The starting design is a 91-residue minibinder that lays its second and third helices and its C-terminal loop against a LysM domain-containing protein from Bacillaceae.

Target: MLGLVLFAGAAAAEKHYEVQSGDNVYRISQNYQVDVNAIIAANPSLSDPTYIKPGQTIKIPDESGTSFTVTAYTAGPESTGKEPGDPAYGITASGKVVEEGRTVACPQSLPFGTKIHIPKLDETYVCEDRGSAITNGHLDIYMEDLDDALEFGVQELQAKVWTY

Starting design: GEREARERRARERKEVLKFVDEFVKAFRDGASDEVLERIFKRFLQFLMSIPKEDQYMANRLFSYEVAKRVNEVRAERGEPPGEGDNRYGLQ

Folding the sequences together gives this model.
């Protein structure tokens, strides 16, 4: 069985749903056939996705995904203060070794393993890292080369989010 | 010139540290994730407003200082460092 769940695409446009008594984000995700983490990503003001109130409005993302502010980091001392040879050099919060084109630091609201595709970059990242400055609506992508990170700067980019 | 760039970066540094102070104070005061996210969004708008060549290092300063000072607050409370903050050399 494929581990990817795709939402139904026909006539799918960004929608806003008013929470009813007894709702939770998982049930809403199933009703709209949209990945639960895509809904979480589309609603950065949600502190706790297990606690939503009747009357609250939830954004349901469409095929274009969700906008994130995207920055870059490197493993070197210019980003981390670590040198090669230091304990945990190049090791993410999830215990993985950093890899360009895969590693992204994500907000706590997006579990490790969440897939993040950024069409403009033509890359699919995996939430493998964290940081206290990485809040909802922010992604920090790993880059091996400092000059690439400097050139990247800060960008607002659309991203598609899913889990297996 | 060189003097103008130094003065610009000094002003940018002051602004970054003001955002750090605001974020850390909110964190210390037990602010919700929504409040922290709003402070961060204002910081990111500031980052996009400065020259591209300054953006990476300004963001690095913010990220380092936030992680450092938030973890000082956690330590005062007997809490472990935040996940991923060890990548800032703060252990």
């Amino acid at each position: 069985m494929l581990g990817l769940v795709l939402f139904a695409g026909a006539a799918a446009a960004e929608k806003h749903y008013e929470v009813q008594s007894g709702d939770n984000v998982y049930r809403i995700s199933q009703n709209y056939q949209v990945d639960v983490n895509a809904i979480i990503a589309a609603n950065p003001s949600l502190s706790d996705p297990t606690y939503i109130k009747p009357g609250q409005t939830i954004k349901i993302p469409d095929e274009s995904g969700t906008s994130f502010t995207v920055t870059a980091y490197t493993a070197g001392p210019e980003s981390t203060g670590k040198e090669p040879g230091d304990p945990a050099y190049g090791i993410t919060a999830s215990g993985k070794v950093v890899e360009e084109g895969r590693t992204v630091a994500c907000p706590q609201s997006l579990p490790f393993g969440t897939k993040i595709h950024i069409p403009k970059l033509d890359e699919t990242y995996v939430c493998e890292d964290r940081g206290s400055a990485i809040t909802n609506g922010h992604l920090d992508i790993y880059m091996e080369d400092l000059d690439d990170a400097l050139e990247f700067g800060v960008q607002e980019l659309q991203a598609k989010v899913w889990t297996y | 010139g060189e003097r103008e760039a130094r003065e610009r970066r000094a002003r940018e540094r002051k602004e970054v540290l003001k955002f750090v102070d605001e974020f850390v104070k909110a964190f210390r005061d037990g602010a919700s994730d929504e409040v922290l996210e709003r402070i961060f969004k204002r910081f990111l708008q500031f980052l996009m407003s400065i020259p591209k060549e300054d953006q990476y290092m300004a963001n690095r300063l913010f990220s380092y200082e936030v992680a450092k000072r938030v973890n000082e607050v956690r330590a005062e409370r007997g809490e472990p460092p935040g996940e991923g903050d060890n990548r800032y050399g703060l252990q």

The binder's second helix runs past target residues S45, N136, H138 and V154. Its third helix reaches from the target's L146–E151 helix to the loop carrying S132 and A133, and its C-terminal loop meets the charged D129, R130 and D140. Every structure and every change in binding described here is computed, and none is measured.

Is the D85H mutant predicted to be the better binder? No, it is predicted to be far worse. In the binder's C-terminal loop, D85 rests against target S132 and hydrogen-bonds to both its side chain and its backbone. With histidine, the model cannot place the binder reliably. A compact carboxylate can accept several hydrogen bonds at once, an arrangement the bulkier ring probably cannot copy.

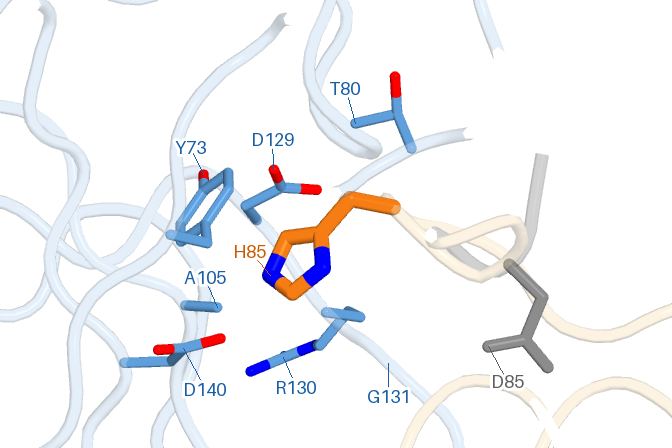
D85H with target D129, R130 and G131, the old side chain in gray, the new one in orange and the target's residues in blue. The close-ups each come from a single predicted structure, whose polar contacts are dashed; the text goes by what most predictions agree on, which may be fewer bonds.

How do Y56M and R74M together affect binding? Unfavourably: predicted binding suffers greatly, and no dependable pose emerges. Both lie in the binder's third helix, where Y56 covers target L146, A149 and L150 and hydrogen-bonds to S79, while R74 hydrogen-bonds to S132. Methionine cannot donate either bond, though the pairing hides which loss matters more.

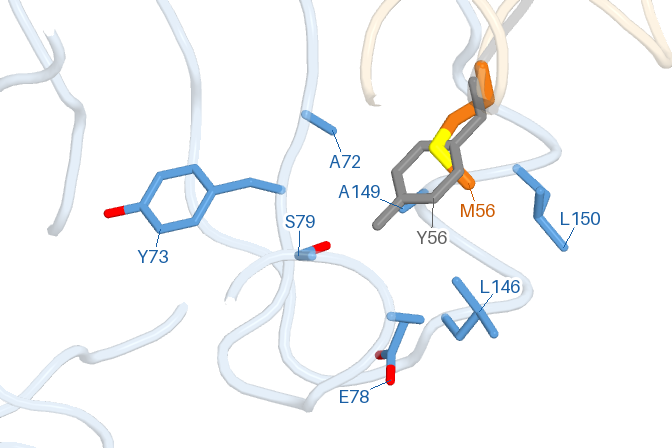
Y56M with target S79, L146, A149 and L150.

How does E34S with A67D rate as a modification? Very harmful, most likely. E34, in the binder's second helix, leans on target S45, and A67, in the third, only grazes S132. The mutant's position on the target is uncertain. A new charge beside S132 could be costly, but the shortening of E34 may also contribute.

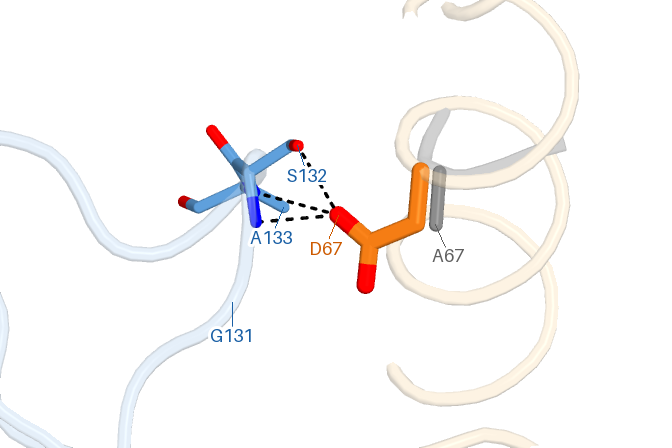
A67D with target G131, S132 and A133.

Is the effect of D33S, Y56V and E83Y on affinity positive, negative or null? Strongly negative, by prediction, with no clear docking. D33 in the second helix hardly reaches target S47, whereas loop residue E83 forms a salt bridge with target R130 and a hydrogen bond with Q108. Tyrosine gives up that charge, and valine lacks the reach and hydroxyl of Y56. Either could account for the drop.

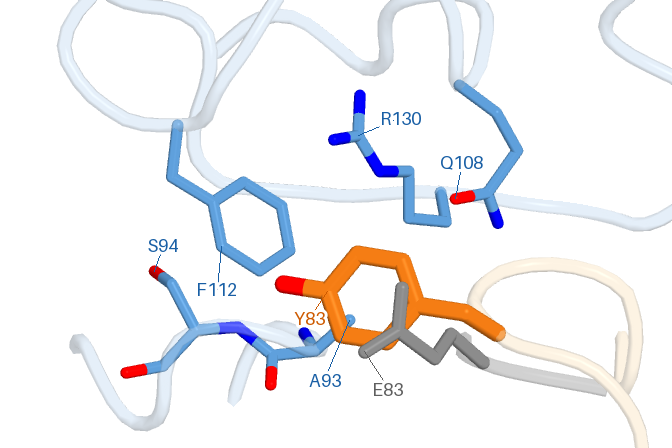
E83Y with target Q108, F112 and R130.

Does the mutant carrying E37P and L47H come out ahead? No, its predicted binding is much weaker and its pose unresolved. In the binder's second helix, E37 lies against target N136 and L47 against V154. Proline tends to disrupt a helix, and histidine brings polarity to a hydrophobic contact, so both are plausible causes.

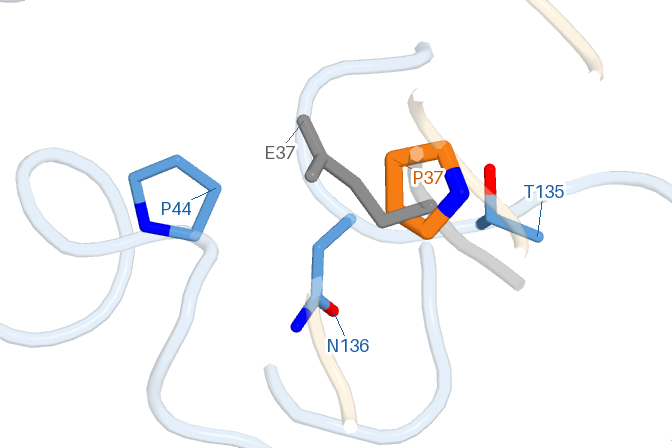
E37P with target P44, T135 and N136.

What do F23A and A67N do to binding? The effect is neutral, with predicted binding about unchanged. Shrinking F23 in the first helix removes its contact with target T135, while N67 just brushes S132 and A133. Binder L44 picks up target H138 as F40 leaves it, and the contacts of E34 with S45 and V66 with A133 lapse. The F23 ring appears dispensable in this pairing, but the starting design remains the running best.

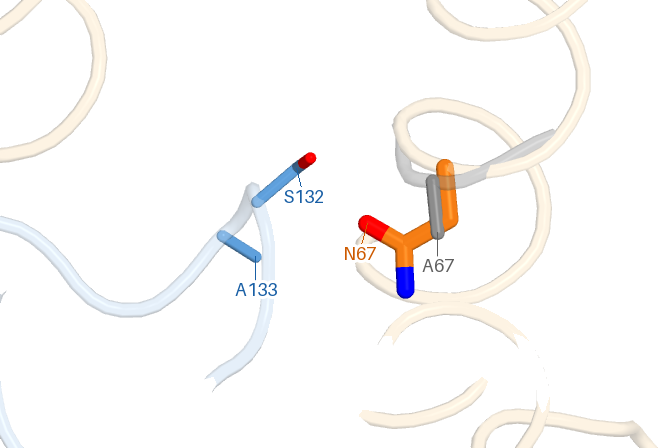
A67N with target S132 and A133.

How should F23L, Y56W and R60Y be rated together? Most likely they do serious harm, and the model finds no trustworthy fit. F23 meets target T135, while Y56 and R60 both meet S79. Tryptophan loses the Y56 hydroxyl, and two large rings a helical turn apart may crowd this spot, although no single mutation can be blamed.

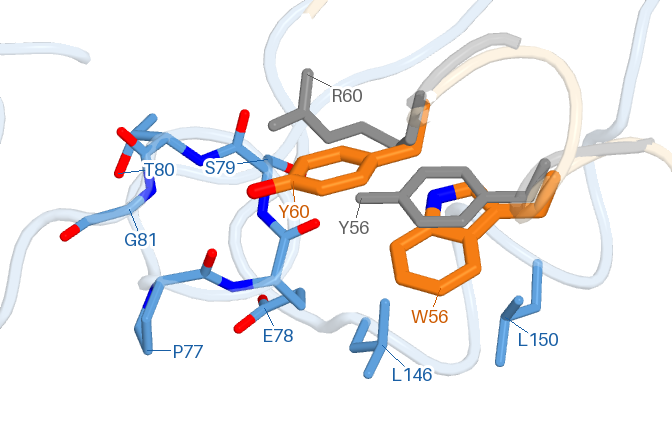
Y56W and R60Y with target S79, T80, L146 and L150.

Which way does R74Y move affinity? Sharply downward, according to the prediction. The binder's R74 hydrogen-bonds to target S132, and replacing it alone leaves the complex poorly defined. Tyrosine can also donate a hydrogen bond, so arginine's flexible reach or its charge probably matters. That would fit the earlier mutant containing R74M too.

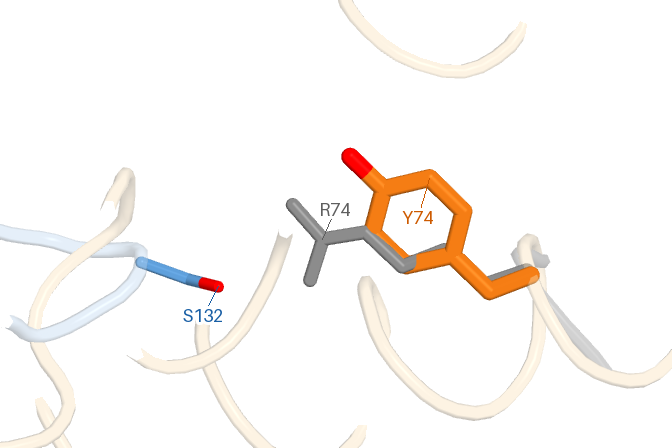
R74Y with target S132.

Is the mutant with D85P, R87L and Y88L expected to bind better? No, far worse, and it has no settled placement. Besides the D85 bonds to target S132, this stretch of binder loop supplies R87, which forms salt bridges with D129 and D140, hydrogen-bonds to the R130 backbone and lies against Y73 and T80. Y88 only skims S79 and T80. Nonpolar replacements seem ill suited to so polar a patch, though their separate effects are unknown.

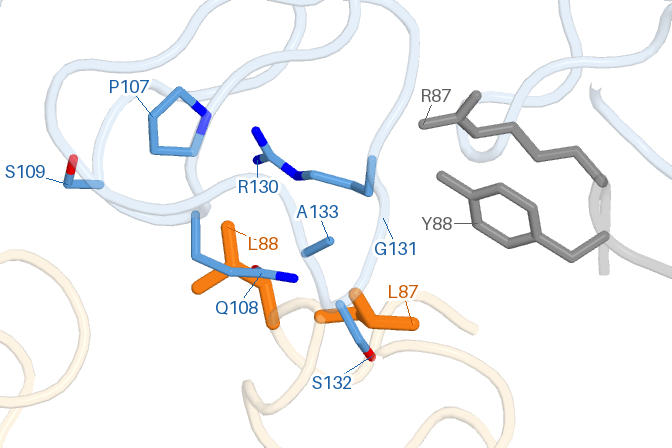
R87L and Y88L with target Q108, R130, G131 and S132.

How would one characterise G89R? As neutral: modelled binding is essentially unaltered, and the mutation is not kept. The binder loop retains its backbone-to-backbone hydrogen bond with target T80, which needs no particular side chain. R89 adds a bond to the G81 backbone while E34 loses touch with S45, for no evident net gain.

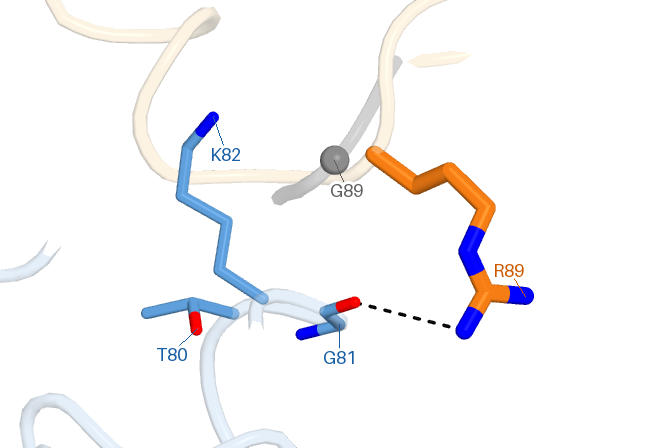
G89R with target T80, G81 and K82.

What is the verdict on F40H, L44F and R60Q? Severely harmful, most likely. Binder F40 rests on target H138, L44 on T69 and R60 on S79, but the mutant cannot be positioned with any certainty. Added polarity at 40, added bulk at 44 and lost charge at 60 arrive together and cannot be disentangled.

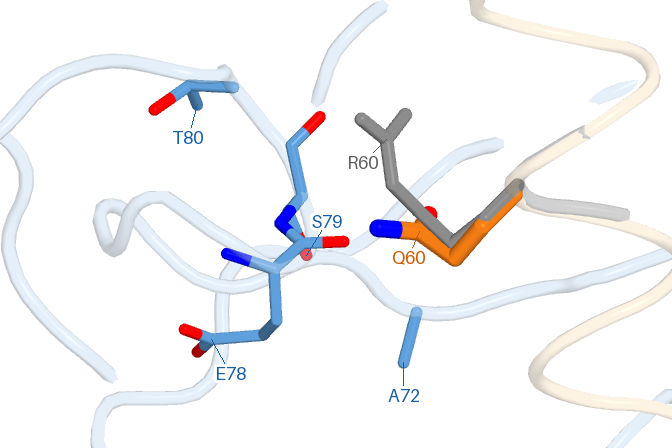
R60Q with target A72, E78, S79 and T80.

Is the effect of F40V on affinity positive, negative or null? It is predicted to be strongly positive, and this mutant becomes the running best. In the binder's second helix, F40 lay against target H138. The smaller valine sits against T135 instead, and binder L44 takes up H138. The contacts of F23 with T135 and E34 with S45 disappear, as does the bond from R87 to the R130 backbone. Since the gain comes despite these losses, a compact hydrophobic side chain probably lets the helix seat better.

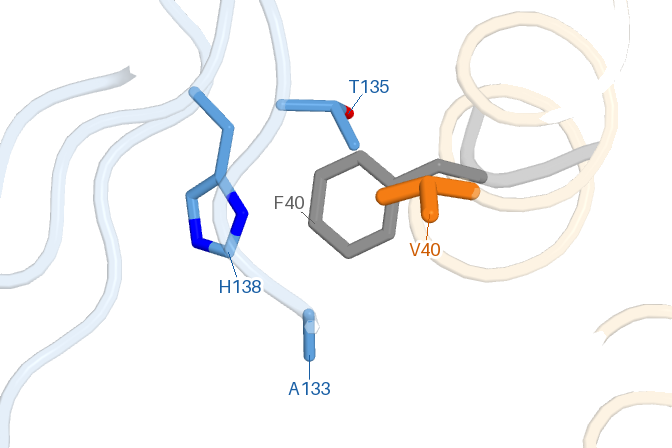
F40V with target A133, T135 and H138.

Is the mutant adding G1S, R6E and Y88T predicted to be the better binder? Yes, plainly better, and all three mutations join F40V in the running best. Binder positions 1 and 6 make no lasting contact with the target before or after, and T88 brushes S79 and T80 as lightly as tyrosine did. The contacts do not explain this gain.

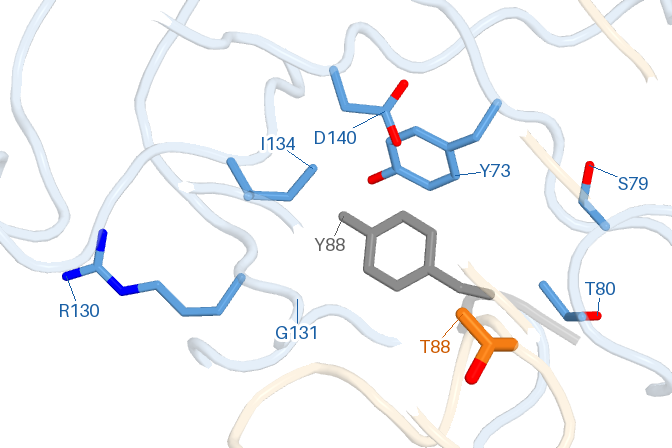
Y88T with target Y73, S79 and T80.

What effect do Q55F and G84D have on binding? A very unfavourable one in the prediction, which yields no reliable complex. Q55 in the third helix touches target G153 and V154 and hydrogen-bonds to the V154 backbone, which phenylalanine cannot do. Loop residue G84 lies at the fringe of target A93, D129 and R130, where aspartate might stiffen the loop or be repelled by D129. Either mutation could be responsible.

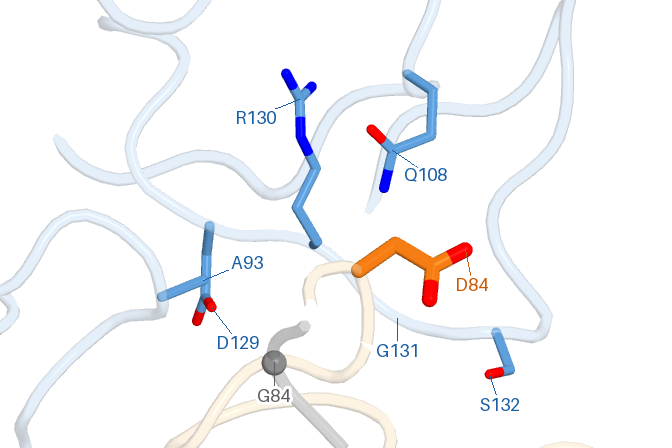
G84D with target A93, D129 and R130.

How does M57R rate? Neutral, most likely, so it is left behind. M57 in the third helix has no persistent target contact, whereas arginine reaches L150. Binder R87 also gains contact with D129, and G89 a backbone hydrogen bond with S79. Extra contacts evidently need not improve predicted binding.

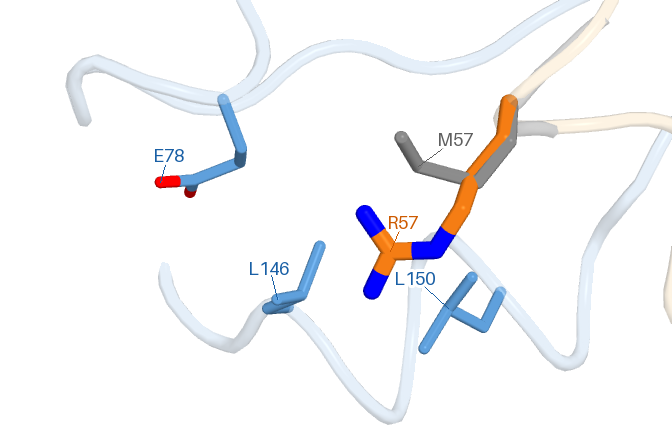
M57R with target E78, L146 and L150.

Do E37R and G89R raise affinity, lower it or leave it alone? They plainly raise predicted affinity, and both enter the running best. Binder E37 touched only target N136, but R37 stretches across P44, S45, T135 and N136 and hydrogen-bonds to the P44 backbone. Binder E34 also regains S45. R89 loses the backbone bond to T80 and merely grazes S79 and T80. The contacts and the earlier neutral G89R result point toward R37, although E37R is never tested alone.

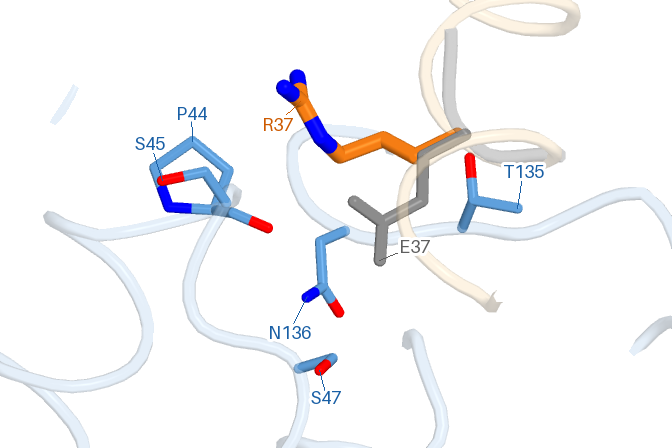
E37R with target P44, S45, T135 and N136.

Does the mutant with F62L and L90I outdo the running best? No, it is predicted to be comparable and is not carried forward. F62 in the third helix rests on target A133, which leucine scarcely reaches. At loop position 90, glancing contact with P77 and G81 gives way to glancing contact with S79. Both sites seem to tolerate these hydrophobic swaps.

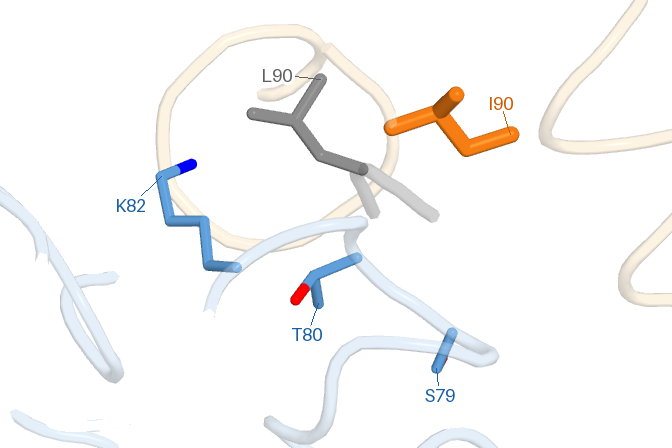
L90I with target S79, T80 and K82.

How do R37L and E83N bear on binding? Unfavourably: predicted binding falls steeply and the pose becomes uncertain. Leucine cannot supply R37's hydrogen bond to the backbone of target P44, and asparagine cannot keep E83's salt bridge with target R130. Both mutants that alter E83 fare badly, but each carries other mutations.

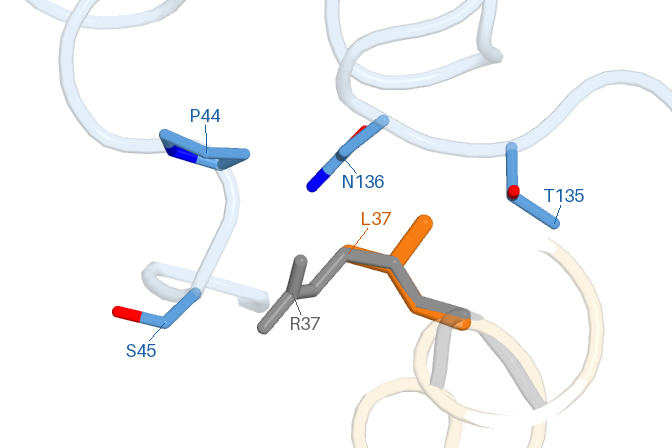
R37L with target P44, S45, T135 and N136.

The best design overall carries G1S, R6E, E37R, F40V, Y88T and G89R. It is predicted to bind far better than the starting design, with a confidently modelled interface.

Final design: SEREAEERRARERKEVLKFVDEFVKAFRDGASDEVLRRIVKRFLQFLMSIPKEDQYMANRLFSYEVAKRVNEVRAERGEPPGEGDNRTRLQ

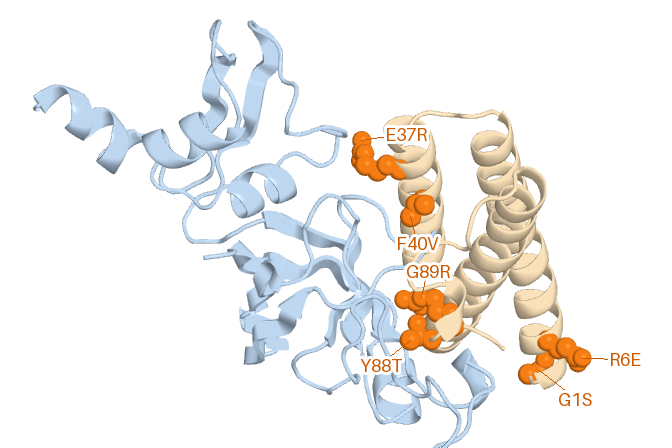
The whole final complex, with the target in pale blue, the binder in pale orange and the side chains that differ from the start as orange spheres.

What does this target want from a binder? The predictions most clearly favour aspartate at 85 and arginine at 74, both hydrogen-bonding to target S132, and a compact hydrophobic valine at 40 against T135. In the final model, binder L44 covers T69 and H138, L47 and M48 cover V154, and R60 holds a salt bridge with D140, an earlier partner of R87.

Evidence from combined mutations is less certain. It favours arginine at 37 reaching the target's P44 backbone, glutamine at 55 for the V154 backbone, tyrosine at 56 spanning S79 and the L146–L150 patch, and glutamate at 83 opposite R130. Binder positions 23, 57, 62, 89 and 90 appear more forgiving. The predictions argue against putting rings at 74 or 85 and, more tentatively, against proline in the second helix, acidic residues at 67 or 84, and stripping charge from the C-terminal loop.